The target was a hemerythrin-like domain-containing protein from the Telluria group, possibly one domain of a longer chain. Its site was a helical surface of aromatic and methionine side chains with charged residues alongside, and the binder was a nanobody.

Target sequence: METRKRHAALFDALTRLTHVPDAHVAKGLLELTEAIEFEFRLADERMEAAGCPGLHAQREWRARMLGALHRAAPSATSGNMRDIRHMVAMLPYWLYDHFSTIEAVLPANHPACPATVWH

Starting nanobody: QVQLQESGGGLVQPGGSLRLSCTASESILSLATVGWYRQISGKERELVARIIILLDITDYSDSVKGRFTITRDNTKNTVYLQMNSLKRGDTAVYYCNARKPYDGGLVDIWGQGTQVTVSS

Predicted complex (target, then binder):
Amino acid sequence: METRKRHAALFDALTRLTHVPDAHVAKGLLELTEAIEFEFRLADERMEAAGCPGLHAQREWRARMLGALHRAAPSATSGNMRDIRHMVAMLPYWLYDHFSTIEAVLPANHPACPATVWH
Amino acid sequence: QVQLQESGGGLVQPGGSLRLSCTASESILSLATVGWYRQISGKERELVARIIILLDITDYSDSVKGRFTITRDNTKNTVYLQMNSLKRGDTAVYYCNARKPYDGGLVDIWGQGTQVTVSS
């Protein structure tokens, strides 16, 4: 499945961003934001196609996350680097949690679609 | 070893309000998410409301959206759940949850729970 491969590449890139020099953080964050947006669009399409409940709330959450990331990139160039570094360090955990929730809702490994049956 | 202490549960009439508090033993800024789950008798524990503190991003279940509000006070390391327009179906044990980064993953941390009863 290509999703696992793309997600692995995304998380590897997130890890690398935590180690780049300050001068490169803003550009790296912008590039990762574009990759995150692509993955969010695929998640929206998958959930819509499956008819899973909670799609609307998930779309709203993803939109707010993208908004926060787009606002952060200019801050990295304005010298508020401590807050940007804190956000970048937490970003892999927020995304991992989000994608894990989607996998629990989307896969039909069990007869029911809601994540509560899976767990 | 983060610890969560809930308070504010109790008995209330339909249409009433309650405010739950969850205080963490360390900075809530170090937690990936903080939120509230509930367990209605005979059912699985379900998400009620959740917040990413650093980004002020909130997430609500459909059943409580518009009636419940999650907020925070970073100086007190406390997250609140304001519950308005309570219904009998809101009767449950409410648990505070935090998800904390731990050695390459996330660990769920749970409070002991607080009973909310909406009586006729």

All structures and binding effects here were model predictions, and experiments might show otherwise. Numbering runs sequentially along each chain, not by an antibody scheme.

At the start, the binder's CDR2 laid Ile52, Leu54, Leu55 and Ile57 across the surface around target Trp61, Met65 and Trp94. CDR3 covered target Tyr93, while binder Arg50 and Arg99 formed salt bridges with target Asp97. Each candidate was made from the best design so far, the incumbent, and compared with it.

The first candidate was p.Thr58Ile + p.Leu106Glu. Binder Thr58 had grazed target Arg64, and Leu106 had packed against target Tyr93 and Asp97. The model suggested far weaker binding and gave no reliable pose. A carboxylate beside Asp97 might have been repelled, although the two mutations could not be separated.

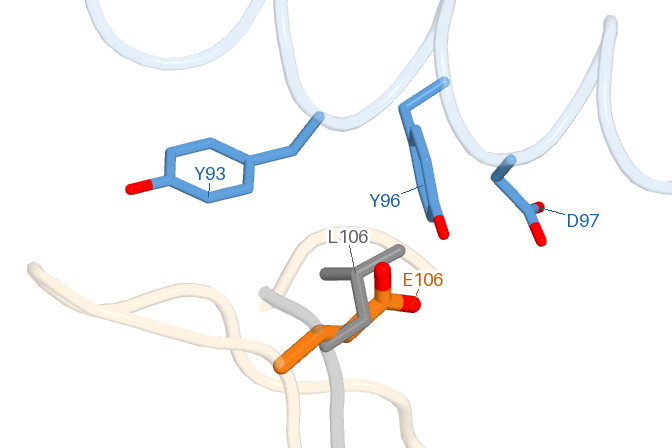
p.Leu106Glu overlaid on the earlier pose near target Tyr93, Tyr96 and Asp97, with the old side chain gray, the new one orange and target residues blue. The close-ups each come from a single predicted structure, whose polar contacts are dashed; only those that persist from model to model count as bonds in the text.

Next came p.Leu55Gln + p.Thr58Val + p.Leu106Ile. Besides the two positions just described, it altered binder Leu55, which had nestled among target Met65, Ala68, Met87 and Trp94. The predicted consequence was much worse binding, with no dependable placement. A polar amide plausibly suited that greasy pocket poorly.

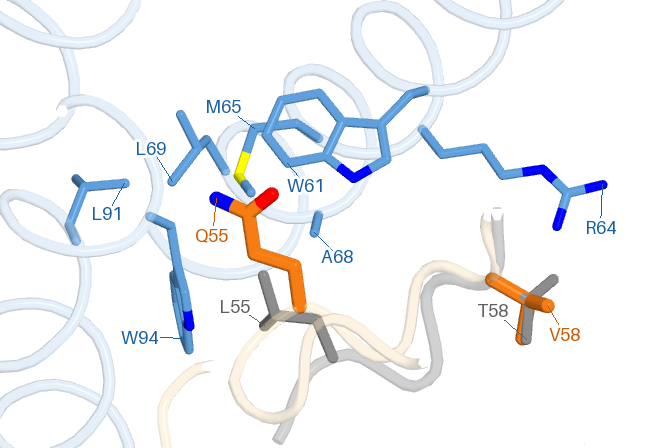
p.Leu55Gln and p.Thr58Val overlaid on the earlier pose near target Arg64, Met65, Ala68 and Trp94.

In p.Leu29Arg + p.Ile52Leu + p.Leu106Val, the outgoing Leu29 had brushed target His86, Ile52 had rested on target Trp61 and Trp94, and Leu106 on Tyr93 and Asp97. If these mutations were made, binding would probably be badly compromised. No trustworthy pose emerged to show which was responsible.

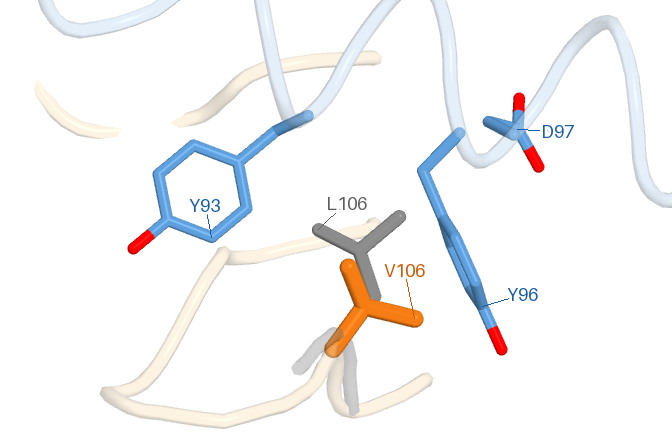
p.Leu106Val overlaid on the earlier pose near target Tyr93, Tyr96 and Asp97.

The candidate p.Ala32Ser + p.Ile52Tyr changed two neighbors of target Trp94: Ala32 had hydrogen-bonded to it through the backbone, and Ile52 had packed on it and Trp61. The pair was predicted to weaken binding greatly, and its placement was uncertain. A tyrosine ring may have been too bulky beside two tryptophans.

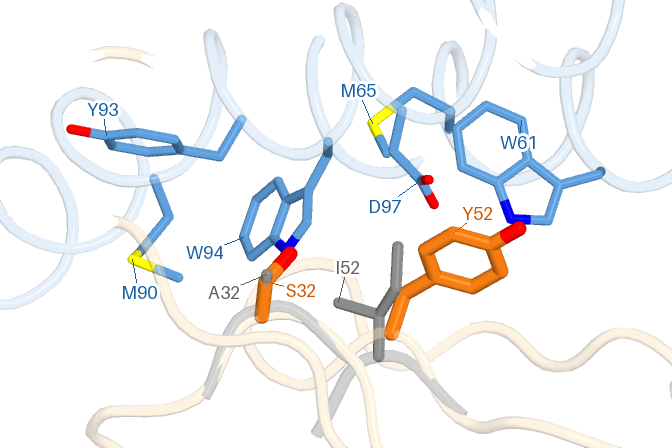
p.Ile52Tyr and p.Ala32Ser overlaid on the earlier pose near target Trp61 and Trp94.

In CDR3, p.Tyr102Arg + p.Gly105Val replaced a tyrosine with no steady target contact and a glycine that skimmed target Tyr93. Predicted affinity rose, and this candidate became the incumbent. Arg102 made no steady contact either, and Val105 still only skimmed Tyr93, so the contacts did not explain the gain.

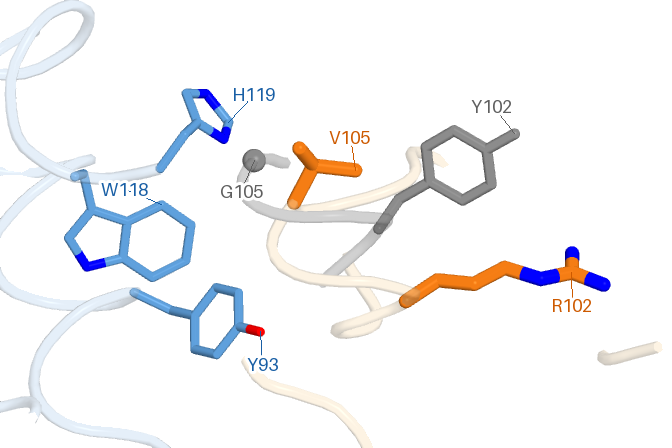
p.Gly105Val and p.Tyr102Arg with target Tyr93, Trp118 and His119.

The candidate p.Leu29Thr + p.Leu54Tyr followed. In the new incumbent, Leu29 had a backbone hydrogen bond to target His86, and Leu54 lay against target His86, Met87 and Trp94. The variant appeared to bind far less strongly in the model, which found no convincing pose. Tyrosine might have overfilled the leucine's space.

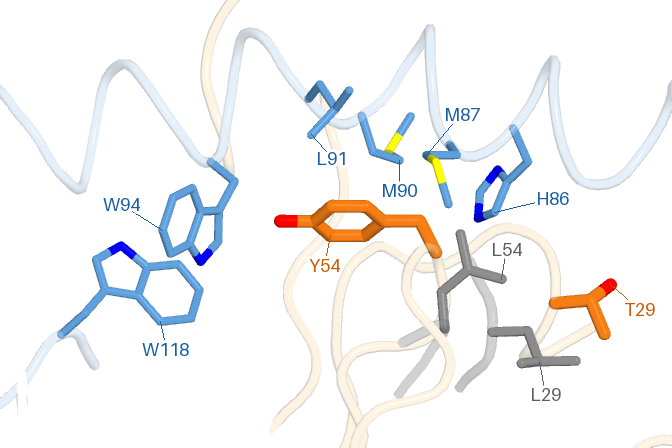
p.Leu54Tyr and p.Leu29Thr with target His86, Met87, Met90 and Trp94.

With p.Ala32Glu + p.Leu55Val, the residues replaced were the alanine bonded to target Trp94 and the leucine in the pocket by target Met65 and Ala68. Computed binding worsened sharply, and the pose was unresolved. Glutamate could have crowded Trp94, or the shorter valine could have left the pocket underfilled.

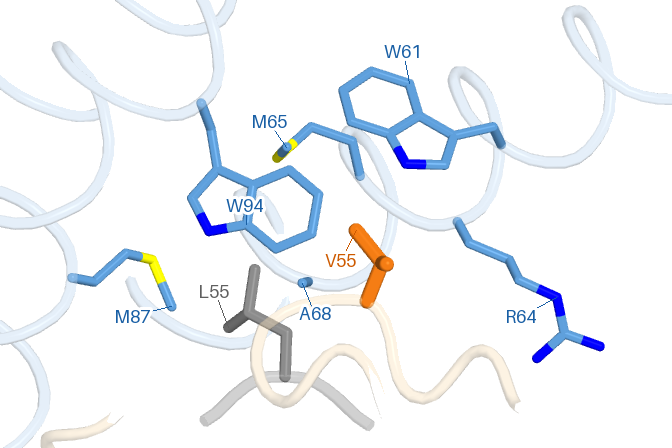
p.Leu55Val with target Met65, Ala68, Met87 and Trp94.

Then came p.Leu31Thr + p.Thr58Tyr + p.Leu106Glu. Leu31 had lightly touched target Met90, Thr58 now hydrogen-bonded to target Arg64, and Leu106 packed on target Tyr93. Binding would be expected to suffer severely from this set, which gave no reliable pose. Losing the threonine's bond or bringing an acid near target Asp97 could each have contributed.

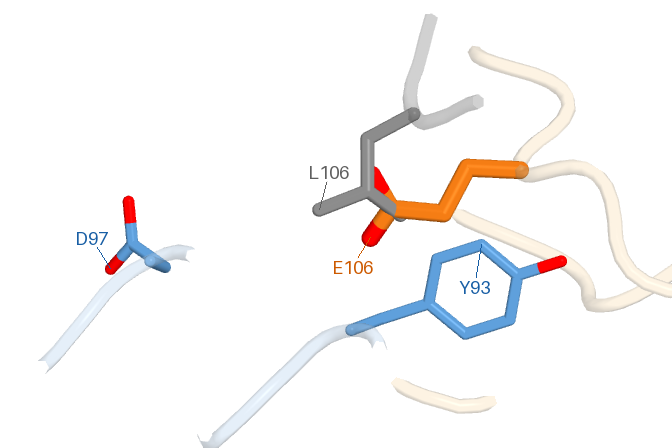
p.Leu106Glu with target Tyr93 and Asp97.

The pair p.Ser30Tyr + p.Leu106Phe put aromatic rings in place of a serine at the fringe of target His86 and Met90 and the leucine on target Tyr93. It was predicted to weaken binding substantially, and the binder could not be placed with confidence. Either ring may have lacked room.

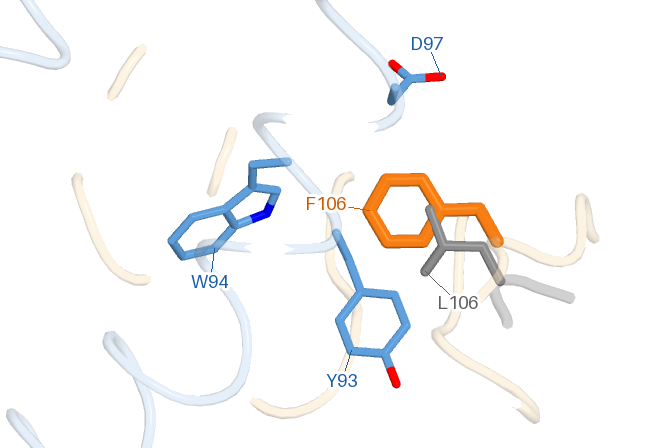
p.Leu106Phe with target Tyr93, Trp94 and Asp97.

For p.Leu55Ile + p.Thr58Gln, the starting contacts were Leu55 in its hydrophobic pocket and Thr58 bonded to target Arg64. Modelled affinity fell. Ile55 kept the same pocket partners, whereas Gln58 only grazed Arg64. The lost hydrogen bond or isoleucine's different branching might have accounted for the drop.

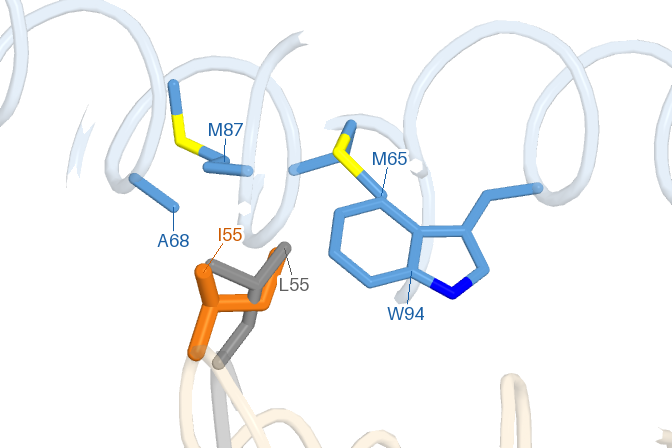
p.Leu55Ile with target Met65, Ala68, Met87 and Trp94.

The candidate p.Ile52Glu + p.Asp59Asn + p.Pro101Leu altered Ile52 on the two target tryptophans, Asp59 at the edge of target Trp61, and Pro101 on target Met90 and Tyr93. Predictions suggested it bound far less strongly, without a credible pose. Burying a charge against tryptophans or losing proline's hold on the loop shape were both plausible costs.

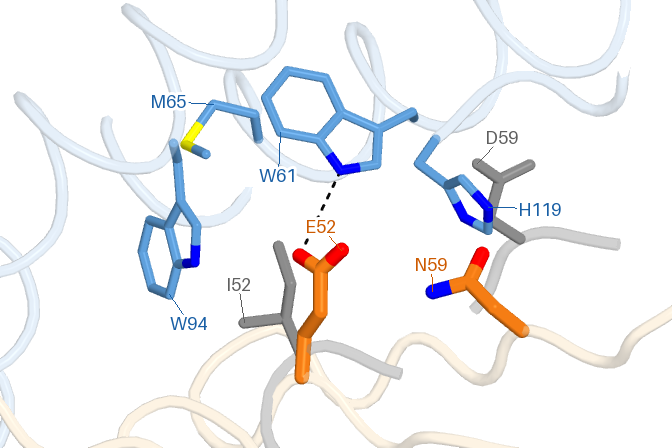
p.Ile52Glu and p.Asp59Asn with target Trp61, Met65 and Trp94.

Both mutations in p.Val105Ala + p.Leu106Tyr lay by target Tyr93, which Val105 had brushed and Leu106 had packed against. The computed result was much poorer binding and no settled pose. Every replacement of Leu106 had now fared badly, hinting at a shape preference, though each had come with other mutations.

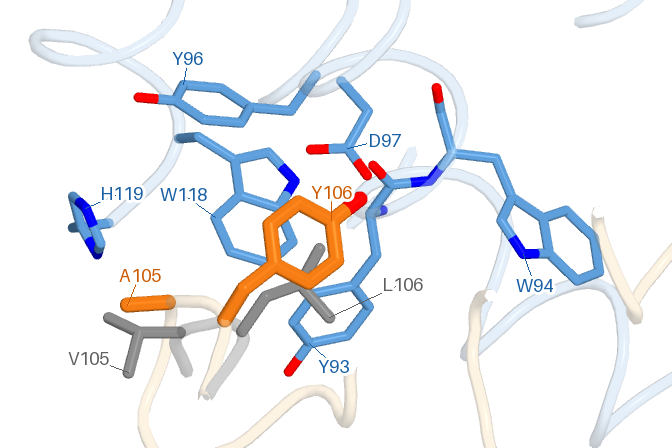
p.Leu106Tyr and p.Val105Ala overlaid on the earlier pose near target Tyr93, Tyr96 and Asp97.

In p.Ala32Ser + p.Leu54Gly + p.Pro101Ala, Ala32 had bonded to target Trp94, Leu54 had covered target His86, Met87 and Trp94, and Pro101 had covered target Met90 and Tyr93. These changes would probably impair binding heavily, and no firm pose was obtained. Glycine and alanine presumably removed packing surface and loosened two loops at once.

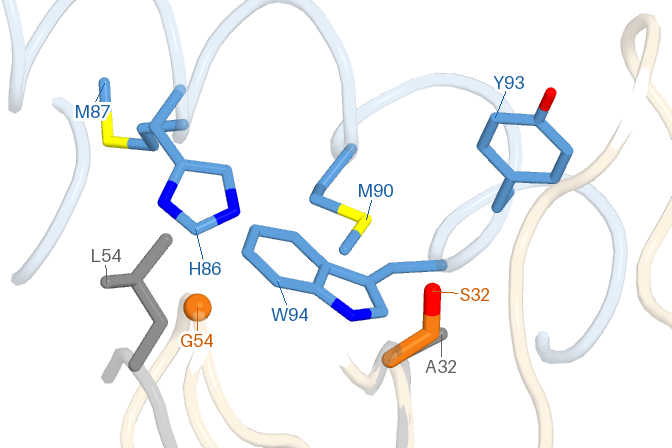
p.Leu54Gly and p.Ala32Ser overlaid on the earlier pose near target His86, Met87 and Trp94.

The pair p.Thr33Ile + p.Gly104Asn changed a CDR1 threonine without steady target contact and a CDR3 glycine that grazed target Tyr93. It was predicted to strengthen binding greatly and became the incumbent. Ile33 packed on target Asp97, Asn104 made a backbone hydrogen bond to Tyr93, and binder Asp56 gained one to target Arg64. Added packing and a steadier CDR3 may both have helped.

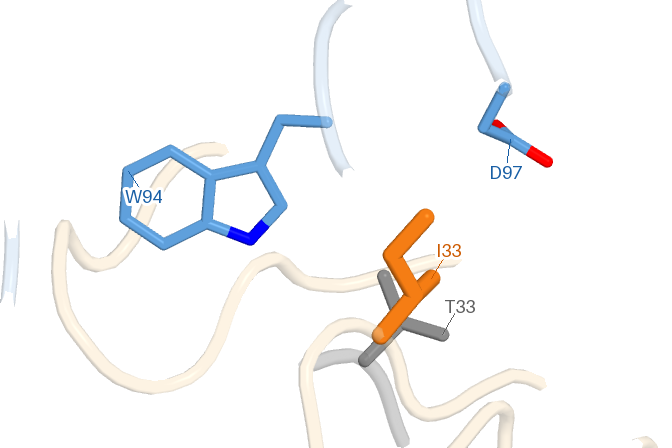
p.Thr33Ile with target Trp94 and Asp97.

Next, p.Leu54Gln + p.Asn104Gly exchanged the leucine on target His86, Met87 and Trp94 and reverted the asparagine bonded to target Tyr93. Predicted affinity declined. Gln54 hydrogen-bonded to His86 and packed on it and Trp94, but left Met87. The backbone bonds from positions 104 and 56 disappeared, possibly because glycine made CDR3 more flexible.

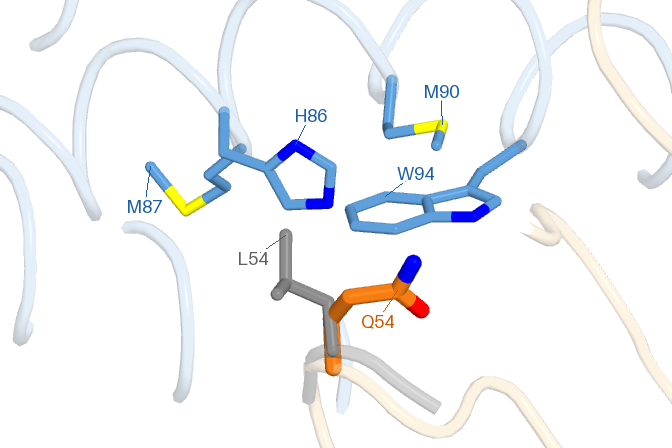
p.Leu54Gln with target His86, Met87, Met90 and Trp94.

The candidate p.Ile52Thr + p.Leu54Gln made two CDR2 residues polar: the isoleucine on target Trp61 and Trp94, and the same leucine. In the model it bound about as strongly as the incumbent, which stayed. Thr52 hydrogen-bonded to Trp61 and still packed on Trp94. Gln54 kept the leucine's packing partners and bonded to target His86 and the backbone of Asp83 and Met87, while binder Asp59 lost contact with Trp61. The new bonds may have just repaid the cost of burying polar groups.

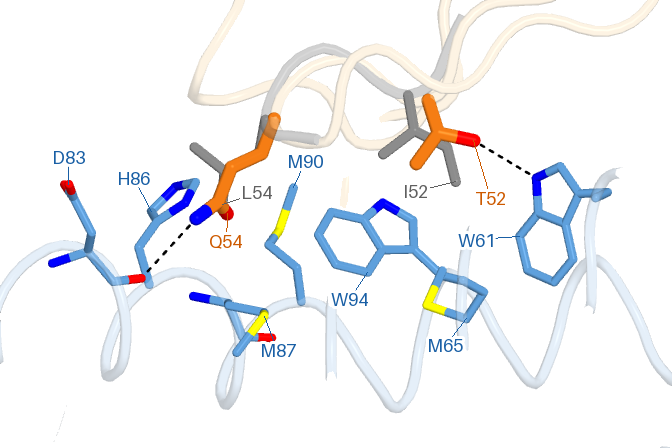
p.Leu54Gln and p.Ile52Thr with target Trp61, Asp83, His86, Met87 and Trp94.

In p.Ile52Thr + p.Leu54Gln + p.Val105Thr, those two mutations were joined by one at the valine that skimmed target Tyr93. Computed binding improved, and all three were carried forward. Thr105 hydrogen-bonded to and packed on target Tyr96, and binder Leu106 gained packing on Tyr96 and Asp97. Thr52 bonded to target Trp61 and Gln54 to the Asp83 backbone, though binder Asp56 and Thr58 lost their bonds to target Arg64 and Asp59 left Trp61. Since the pair alone had been neutral, p.Val105Thr was the likely source of the gain in this background, adding a hydroxyl while keeping valine's branched shape.

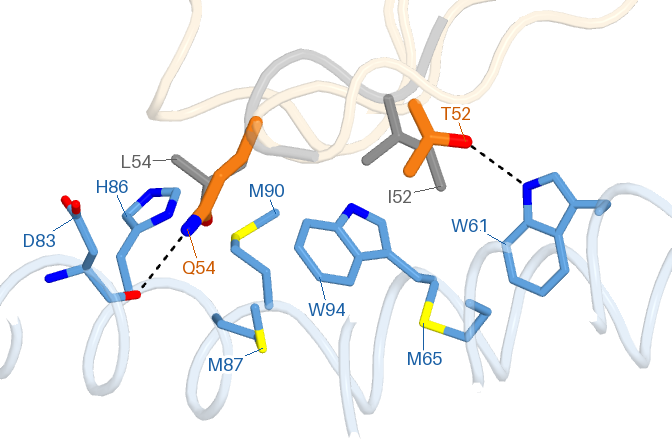
p.Leu54Gln and p.Ile52Thr with target Trp61, Asp83, His86 and Trp94.

The pair p.Leu31Ile + p.Ala32Leu changed Leu31, at the edge of target Met90, and Ala32, bonded to target Trp94. Binding would be expected to deteriorate greatly. Ile31 remained marginal, and Leu32 packed on target Met90, Tyr93 and Trp94 but lost the backbone bond. Binder Ile33 also left target Asp97, Thr52 lost its bond to Trp61, and Leu55 left Ala68. The larger side chain seemed to wedge the surfaces apart, consistent with the poor predictions whenever position 32 grew.

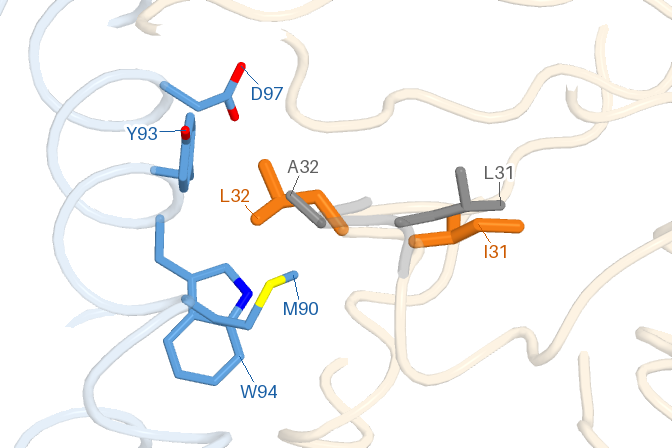
p.Ala32Leu and p.Leu31Ile with target Met90, Tyr93 and Trp94.

In p.Thr52Pro + p.Ile53Val + p.Thr105Ser, the outgoing threonines had hydrogen-bonded to target Trp61 and Tyr96 respectively, and Ile53 had brushed target Trp94. The set was predicted to weaken binding. Pro52 kept only the Trp94 packing, Val53 had no steady contact, and Ser105 merely grazed target Tyr93 and Tyr96. Binder Gln54 lost target Asp83 and Met87, and Leu55 lost Ala68. New contacts from binder Ile33 to Trp94 and Asp103 to Tyr93 apparently did not compensate. Threonine's methyl group may have helped position the hydroxyl at 105.

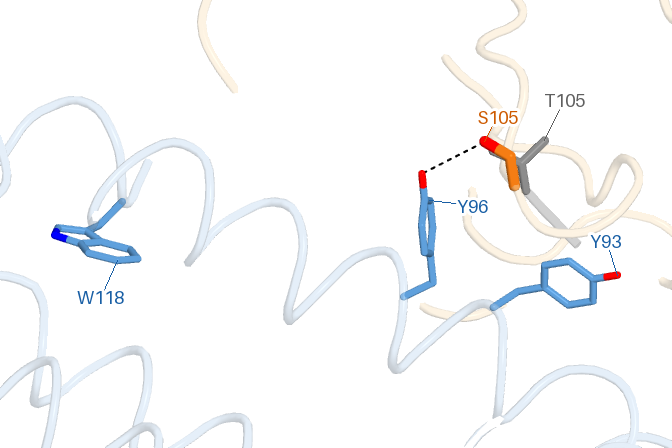
p.Thr105Ser with target Tyr93, Tyr96 and Trp118.

The best design overall was p.Thr33Ile + p.Ile52Thr + p.Leu54Gln + p.Tyr102Arg + p.Gly104Asn + p.Gly105Thr relative to the start. It was predicted to bind far better, with a confidently modelled interface.

Final nanobody: QVQLQESGGGLVQPGGSLRLSCTASESILSLAIVGWYRQISGKERELVARITIQLDITDYSDSVKGRFTITRDNTKNTVYLQMNSLKRGDTAVYYCNARKPRDNTLVDIWGQGTQVTVSS

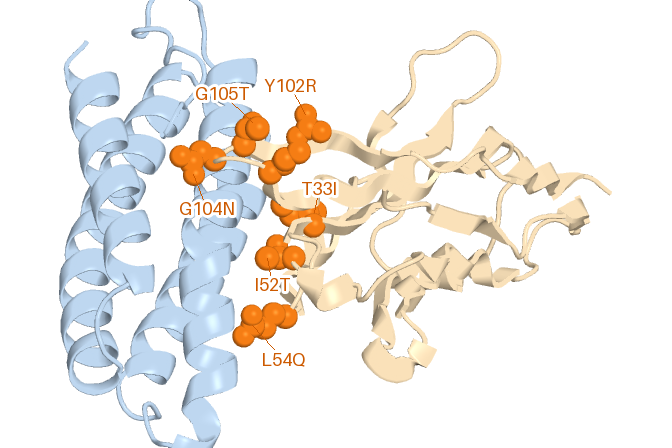
The whole final complex, with the target pale blue, the binder pale orange and side chains that differ from the start as orange spheres.

The predictions favored a close fit around target Trp94: a small Ala32 leaving room for its backbone bond, and aliphatic Leu55 and Ile57 covering the adjoining Met65 surface. Binder positions 52 and 54 accepted either the original aliphatic residues or neutral threonine and glutamine with hydrogen-bond partners. Target Asp97 was met by binder Arg50 and Arg99, which were never varied, and by Ile33. Along target Tyr93 and Tyr96, the favored CDR3 had Pro101, Asn104, Leu106 and the branched hydroxyl side chain of Thr105.

The predictions disfavored candidates that enlarged position 32, put acids at 52 or 106, put aromatic rings at 52, 54 or 106, or replaced Leu55, Pro101 or Leu106. Because those mutations always came in combination, these were cautions about patterns rather than verdicts on single residues.